User: The target is the flagellar protein FliJ from Olsenella profusa.

Target sequence: MEPADEGSRVYDAFAAEARRRIIQSEDREQELVRRRGVVEDFLVKLEYEQRRSAMLREQMMAELGPYCPRSIYALEDEARVHAMRALDSAANASSALEAARKREAAHRDDLYEELYRQQRVEWARREDERRSSWGTSAGL

Starting minibinder: MRRRRRRRRRRRRKRRLALRMIRYFMILRSWFRELLEEAESVFDSDPDLREAARALEEFLDFLESEPEEWAREAERLR

A model of the two together, with the target as the first chain:
């Protein structure tokens, strides 16, 4: 068994660290996807509650007719303002989480590209050593 | 006599309206409070998620203040 040379040890250390960072990137991406799912569920629930409250408001207006208080119309305005703020803010959070996921995926692609490039450099270095060894033997 | 009977009938109708408005706002408050509580269990320090929760809290403040006004009106019409 031949002892490992310094080039192989340097490459092995680099490759181990690169693989560790790739796994960490996958874990971060999965967490971002999970968090975005939570935000999207909130958006669905908010839209449902708004539709349900609008239906109840319409029922009240129909039952009260000309006696419908101005408070019902004030509620409609308040609901619209605050619902739009909440929807916009949550949609921004969802978009930011998706942008972060894409940046993480791109970062992981860069790690793979660097790992592949260093593998080719190491393979070429080992091939050169093998050719030098054969040339020495053939020069006998 | 007939005018006094009409005034009492109108007063009772107005009181029933106030009580119905109280119930209406309480139902809406219950629905949106439940939504906010669910959101708070999963929201963290994200500024956009905090702003969404803040918007819901402000709406709940409005929903909480309206029943008090109608309750005073219902008591006045007793």
């Amino acid at each position: 068994m031949e002892p490992a040379d310094e080039g192989s040890r340097v490459y092995d250390a680099f490759a181990a660290e690169a693989r560790r960072r790739i796994i960490q990137s996958e874990d971060r991406e999965q967490e971002l996807v999970r968090r975005r799912g939570v935000v999207e569920d909130f958006l669905v629930k908010l839209e449902y509650e708004q539709r349900r409250s609008a239906m109840l408001r319409e029922q009240m207006m129909a039952e009260l007719g000309p006696y419908c208080p101005r408070s019902i119309y004030a509620l409609e305005d308040e609901a619209r303002v605050h619902a739009m703020r909440a929807l916009d803010s949550a949609a921004n959070a969802s978009s930011a989480l998706e942008a972060a996921r894409k940046r993480e995926a791109a970062h992981r692609d860069d790690l793979y590209e660097e790992l592949y490039r260093q593998q080719r450099v190491e393979w070429a270095r080992r091939e050169d050593e093998r050719r030098s060894s054969w040339g020495t033997s053939a020069g006998l | 006599m007939r005018r006094r009977r009409r005034r009492r009938r109108r007063r009772r109708r107005k009181r029933r309206l106030a009580l119905r408005m109280i119930r209406y706002f309480m139902i809406l408050r219950s629905w949106f409070r439940e939504l906010l509580e669910e959101a708070e269990s999963v929201f963290d320090s994200d500024p956009d998620l905090r702003e969404a929760a803040r918007a819901l809290e402000e709406f709940l403040d409005f929903l909480e203040s309206e029943p008090e006004e109608w309750a005073r009106e219902a008591e006045r019409l007793r």

Advisor: All structures and outcomes here come from a structure prediction model, so real binding may differ.

User: What does D48E+A52I do to the starting binder?

Advisor: It ranks worse and is dropped. Binder residue 48 leaves the target's Asn92 and Ala93 for a salt bridge with Arg35, while the binder's Asp44 loses its bridge to that arginine. Ile52 trades target Ala86 for Phe42, Ser89 and Ala90. The new bridge may merely replace the old, but neither change is isolated.

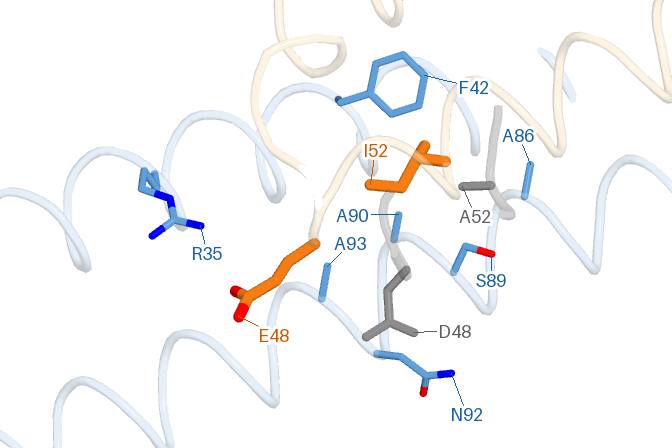
D48E+A52I near Arg35, Phe42 and Ser89, with old side chains gray, new ones orange and target residues blue. Here and below, any dashes link polar atoms that lie close in one sampled model; the description keeps to bonds found in a majority of the models.

User: What about W31H, in the first helix?

Advisor: This is predicted to be damaging, so the starting design stays. Trp31 lies against the target's Arg52 and Leu56, whereas histidine hydrogen-bonds to Glu49 and Arg52. In this pose, those bonds may not repay the lost hydrophobic contact with Leu56. The binder's Asp44 also loses its salt bridge.

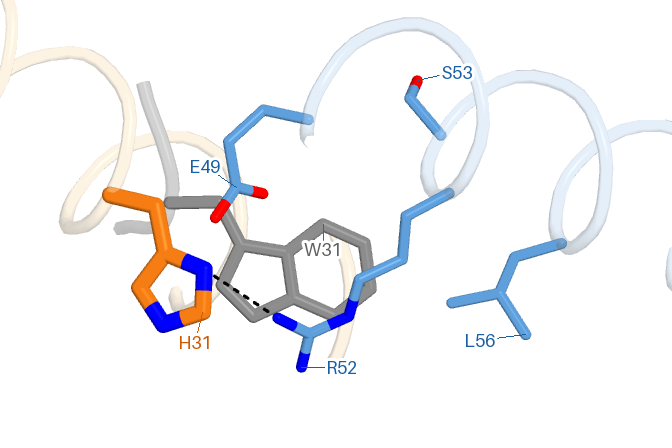
W31H beside target Glu49, Arg52 and Leu56.

User: And L17V?

Advisor: It ranks better and becomes the best design so far. Valine keeps leucine's contacts with target Leu64 and Pro69. Elsewhere, the binder's Met21 moves from Pro69 to Met60 and Ile27 reaches Leu56, while Tyr24 and Leu28 leave Leu75. The shorter side chain may let the first helix settle differently.

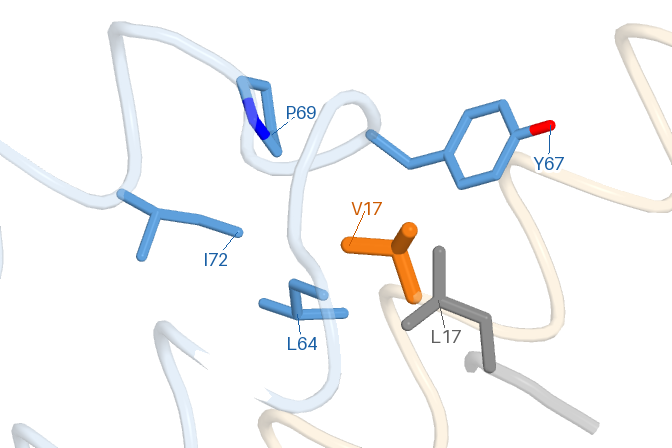
L17V beside target Leu64 and Pro69.

User: How does L49F+A55L fare on that background?

Advisor: Far worse, and it is discarded. Leu49, in the binder's loop, had rested against target Val39 and Ala93, while Ala55 only grazed Arg85, Ala86 and Ser89. The variant cannot be placed reliably, so crowding by the larger side chains is only a guess.

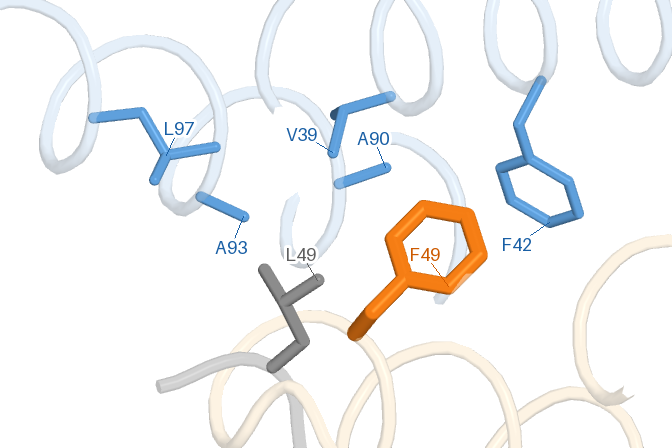
L49F near target Val39, Phe42 and Ala93.

User: What happens with A39L+A52T?

Advisor: The pair is predicted to be very damaging and is not kept. Binder residue 39 still meets target Phe42, and residue 52 still meets Ser89. The binder's Leu36 loses Phe42 and Trp31 loses Ser53, so the extra bulk may nudge neighbors away without finding new partners.

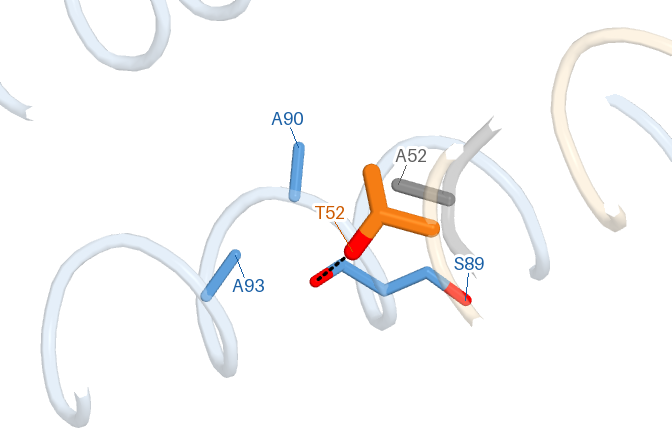
A52T beside target Ser89, Ala90 and Ala93.

User: What comes of Y24N+D61E?

Advisor: It is predicted to be advantageous and is now the best design so far. The binder's Tyr24 lay against target Leu56, Arg57 and Met60. Asn24 instead hydrogen-bonds to Arg57 and to Ser53, including its backbone. The pose shifts, bringing the binder's Arg10 to Tyr67, and Arg13 and Lys14 to Leu64. Residue 61 has no lasting target contact either way, so asparagine's fit to these polar partners is the likelier cause, though it is not tested alone.

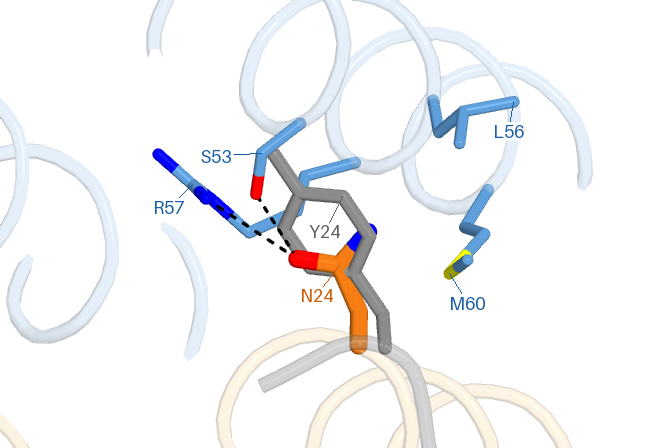
Y24N near target Ser53 and Arg57, with the old binder laid onto the new pose.

User: What does W31G+D48E do from there?

Advisor: The ranking hardly moves, so the pair is not adopted. In the shifted pose, Trp31 touches target Lys45, Leu46 and Glu49, all of which glycine gives up. Glu48 preserves the salt bridge Asp48 now makes with target Arg103. Tryptophan seems dispensable here, perhaps because the binder's Leu28 picks up Glu49.

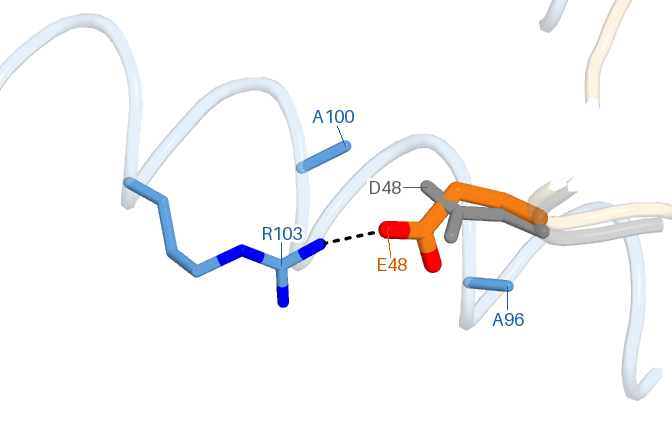
D48E near target Ala96, Ala100 and Arg103.

User: How about R20F+L63F?

Advisor: This ranks far worse and is set aside. The binder's Arg20 had touched target Met60 and paired with Glu63, while Leu63 had no stable target contact. With no trustworthy pose for the variant, this round cannot say which change is responsible.

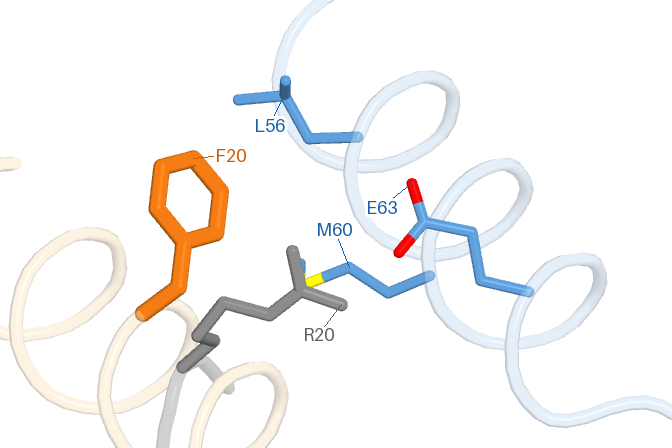
R20F near target Leu56, Met60 and Glu63.

User: And R13M+L49Y?

Advisor: Heavy damage is predicted, so both are dropped. Met13 only brushes target Leu64, where Arg13 had rested. Tyr49 adds target Ala96 to leucine's partners, Ala93 and Leu97, but the binder's Phe43 loses Phe42 and Asp46 loses its bridge to Arg35. The ring may disturb the loop's surroundings.

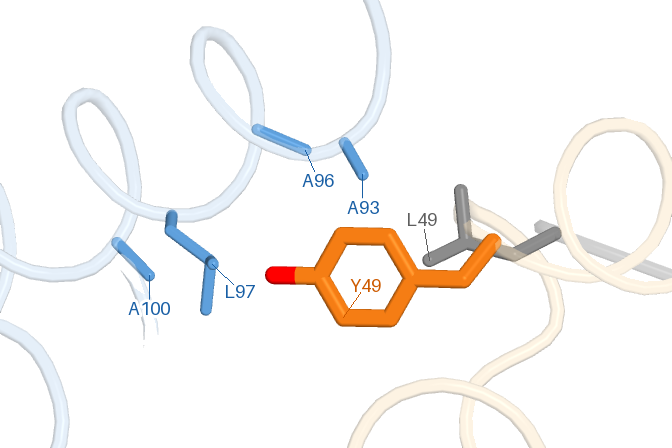
L49Y near target Ala93, Ala96 and Leu97, with the old binder laid onto the new pose.

User: What is the outcome of F25L+L49M?

Advisor: It ranks worse and is not carried forward. The binder's Phe25 spans target Arg57 and Ala79, whereas leucine just skims Arg57, probably lacking the reach. Met49 retains Ala93 and Leu97, but its neighbor Asp48 loses the bridge to target Arg103. Either loss could matter.

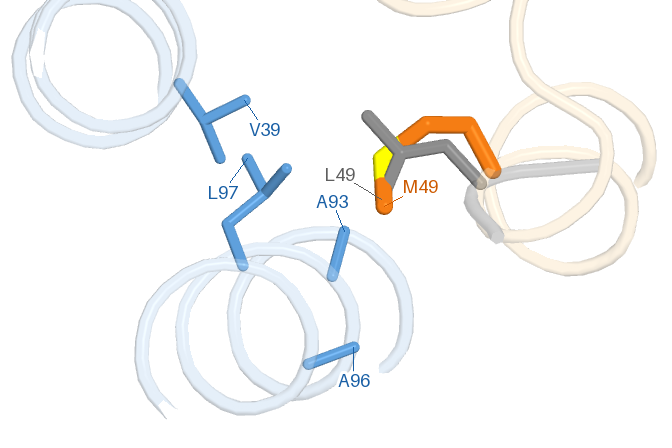
L49M beside target Ala93 and Leu97.

User: What about V42D+W70V?

Advisor: The pair ranks far worse and is discarded. The binder's Val42 had touched target Arg35 and Val38, and Trp70 had covered Ile72 and Leu75. No dependable pose emerges. Putting a charge against Val38 and shrinking a large hydrophobic side chain are both plausible costs.

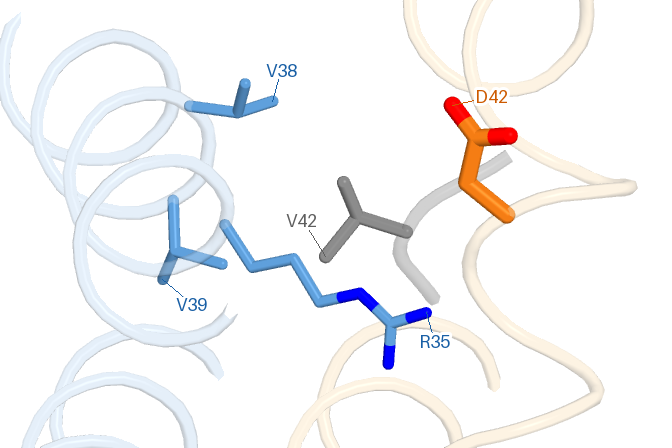
V42D near target Arg35 and Val38, with the variant laid onto the earlier design's pose.

User: How does L49F+L77K do?

Advisor: It is predicted to be strongly damaging and is left behind. Leu49 had met target Ala93 and Leu97, while Leu77 only grazed Pro69 and Ile72. The variant's placement is uncertain, as in the earlier round with L49F, which casts suspicion on that ring without isolating it.

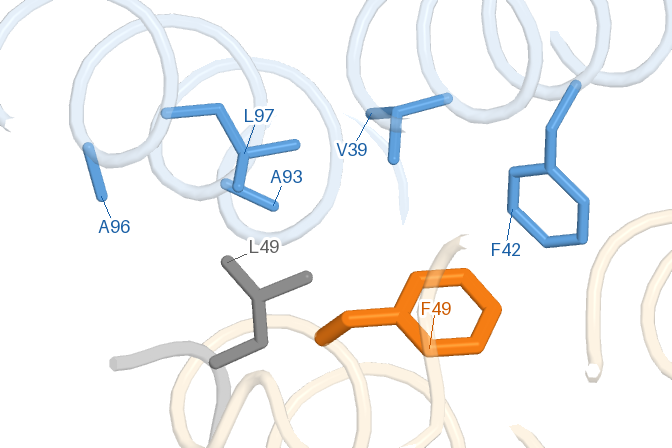
L49F near target Ala93 and Leu97, with the variant laid onto the earlier design's pose.

User: And W31Y+F43W?

Advisor: These rank far worse and are not kept. Tyr31 holds target Lys45 and Glu49 but loses Leu46. Trp43 abandons phenylalanine's partners, Val39 and Phe42, for Ala93, and the binder's Ala39 also loses Phe42. Since glycine at 31 was tolerated alongside D48E, disruption around target Phe42 seems the likelier cause.

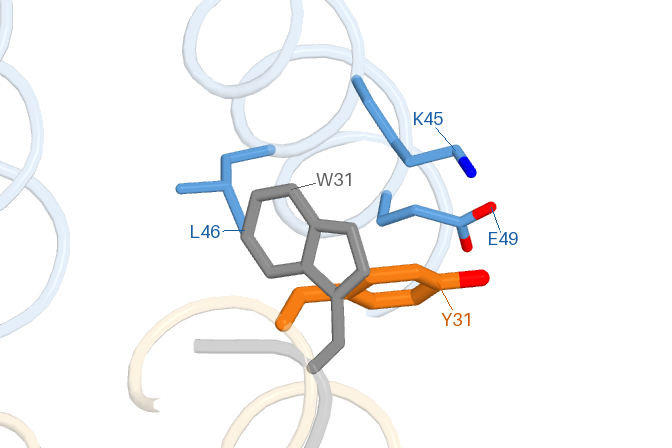
W31Y near target Lys45, Leu46 and Glu49, with the old binder laid onto the new pose.

User: What does L28I+L49M do?

Advisor: It ranks far worse, leaving the best design so far unchanged. Ile28 adds target Leu56 and Arg57 to leucine's contact with Ser53, while Met49 moves from Ala93 and Leu97 to Arg35 and Val39. The pose shifts, and the binder's Arg10, Arg13 and Lys14 lose their hold around Tyr67 and Leu64, which may outweigh the local gains.

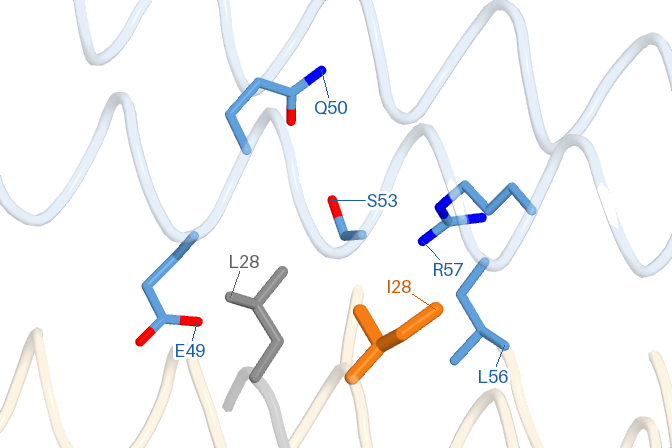
L28I beside target Ser53, Leu56 and Arg57.

User: What happens with L36A+E66Y?

Advisor: The prediction is severe damage, so the pair is dropped. Ala36 gives up leucine's contact with target Phe42. Tyr66 reaches Arg57 and Leu75, where glutamate only brushed Leu75 and Ala79. The binder also shifts, its Arg20 losing Met60 and Met21 losing Met61. The new ring apparently cannot offset these hydrophobic losses.

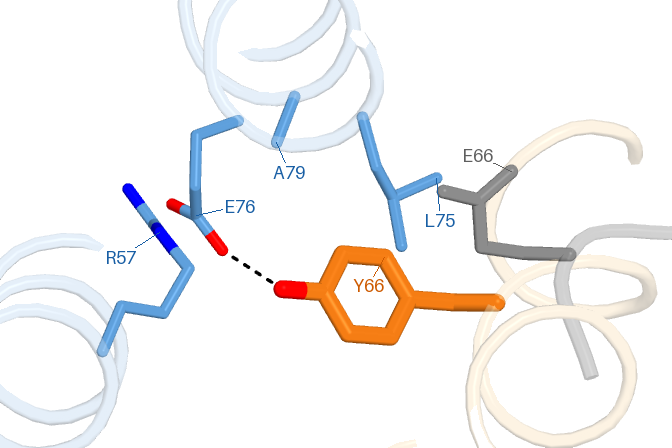
E66Y near target Arg57, Leu75 and Ala79.

User: How about M21I?

Advisor: It is predicted to be tolerated, with no gain, so Met21 stays. Isoleucine keeps target Arg57 and Met60 but misses Met61, and the binder's Leu77 gains Pro69. A shorter hydrophobic side chain seems sufficient here.

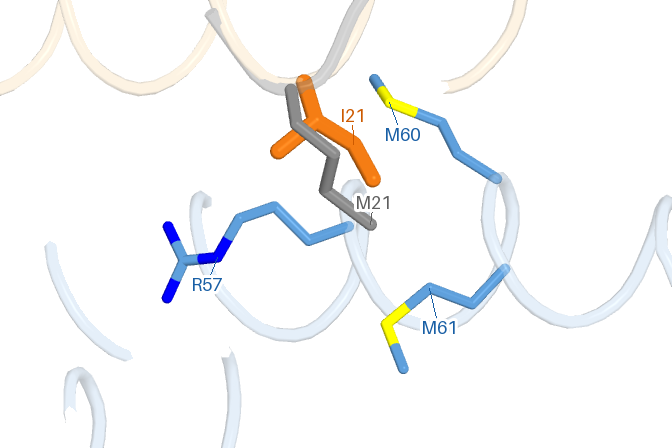
M21I beside target Arg57, Met60 and Met61.

User: And F59I, in the second helix?

Advisor: This change ranks far worse and is discarded. Phe59 covers target His82, Ala83 and Ala86, while isoleucine retains only His82. The pose shifts, and the binder's first helix loses contacts at Leu64 and Tyr67. A broad ring probably fills the space over those small alanines and helps set the binder's position.

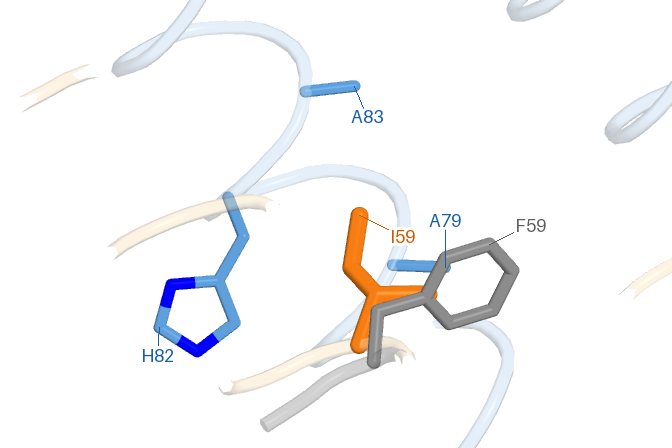
F59I near target His82 and Ala83, with the old binder laid onto the new pose.

User: What does R20F do alone?

Advisor: It ranks about the same and is not adopted. Phenylalanine forfeits the salt bridge to target Glu63, keeps Met60 and adds Leu56, apparently an even trade. The earlier drop with R20F+L63F therefore points to L63F or the combination, perhaps through disturbed packing within the binder.

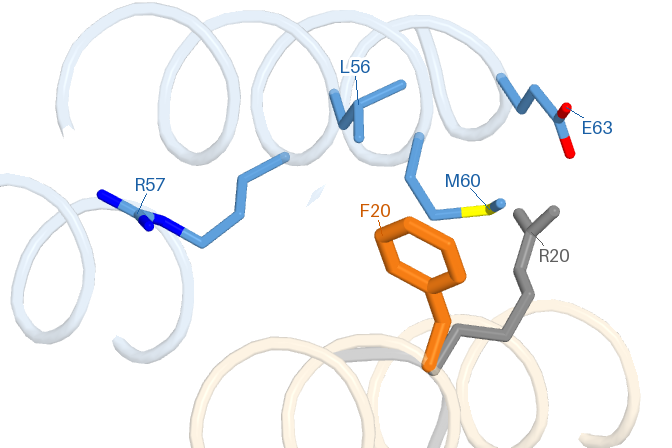
R20F beside target Leu56, Met60 and Glu63.

User: What about L56F+F62S?

Advisor: It is predicted to be highly damaging and is not kept. The binder's Leu56 had fitted against target Phe42 and Ala86, and Phe62 against Glu78, Ala79 and His82. The variant has no reliable placement. Crowding at 56 or losing the ring at 62 could each explain that.

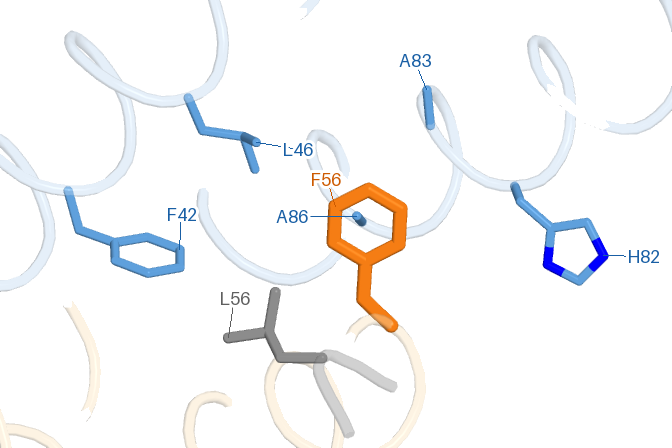
L56F near target Phe42 and Ala86, with the variant laid onto the earlier design's pose.

User: Which design is best overall?

Advisor: The one carrying L17V+Y24N+D61E. It ranks far better than the start, and its interface is predicted with confidence.

Final sequence: MRRRRRRRRRRRRKRRVALRMIRNFMILRSWFRELLEEAESVFDSDPDLREAARALEEFLEFLESEPEEWAREAERLR

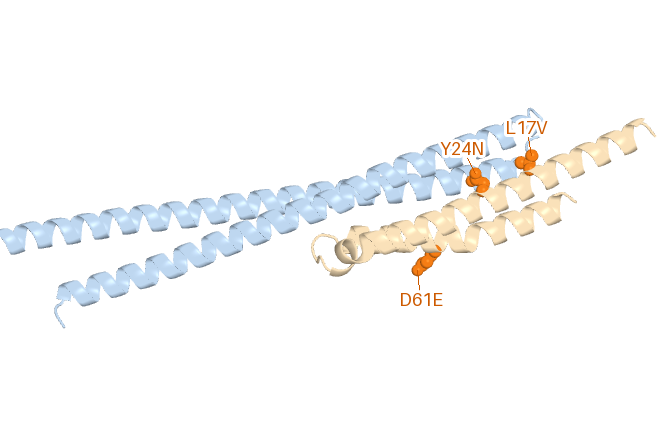
The whole final complex, target pale blue and binder pale orange, with changed side chains as orange spheres.

User: What does this target want from a binder?

Advisor: The predictions favor a long, largely hydrophobic interface with a polar foothold. In the binder's first helix, that means a compact valine at 17 against target Met60 and Leu64, and asparagine at 24 bonding to Ser53 and Arg57. The binder's Phe32, Leu35, Leu36, Ala39, Phe43 and Leu56 surround target Phe42, while loop residues Asp46 and Asp48 pair with Arg35 and Arg103.

In the second helix, the clearest preference is for phenylalanine at 59, over target His82, Ala83 and Ala86. Paired changes also suggest keeping the binder's Phe25, Phe62 and Trp70. Positions 20 and 21 accept hydrophobic alternatives, and 31 seems able to lose its ring in the final pose.

The predictions disfavor replacing Leu49, enlarging Ala52 or adding bulk around target Phe42, though all that evidence comes from paired changes. They also weigh against local gains that pull the first helix away from target Leu64 and Tyr67.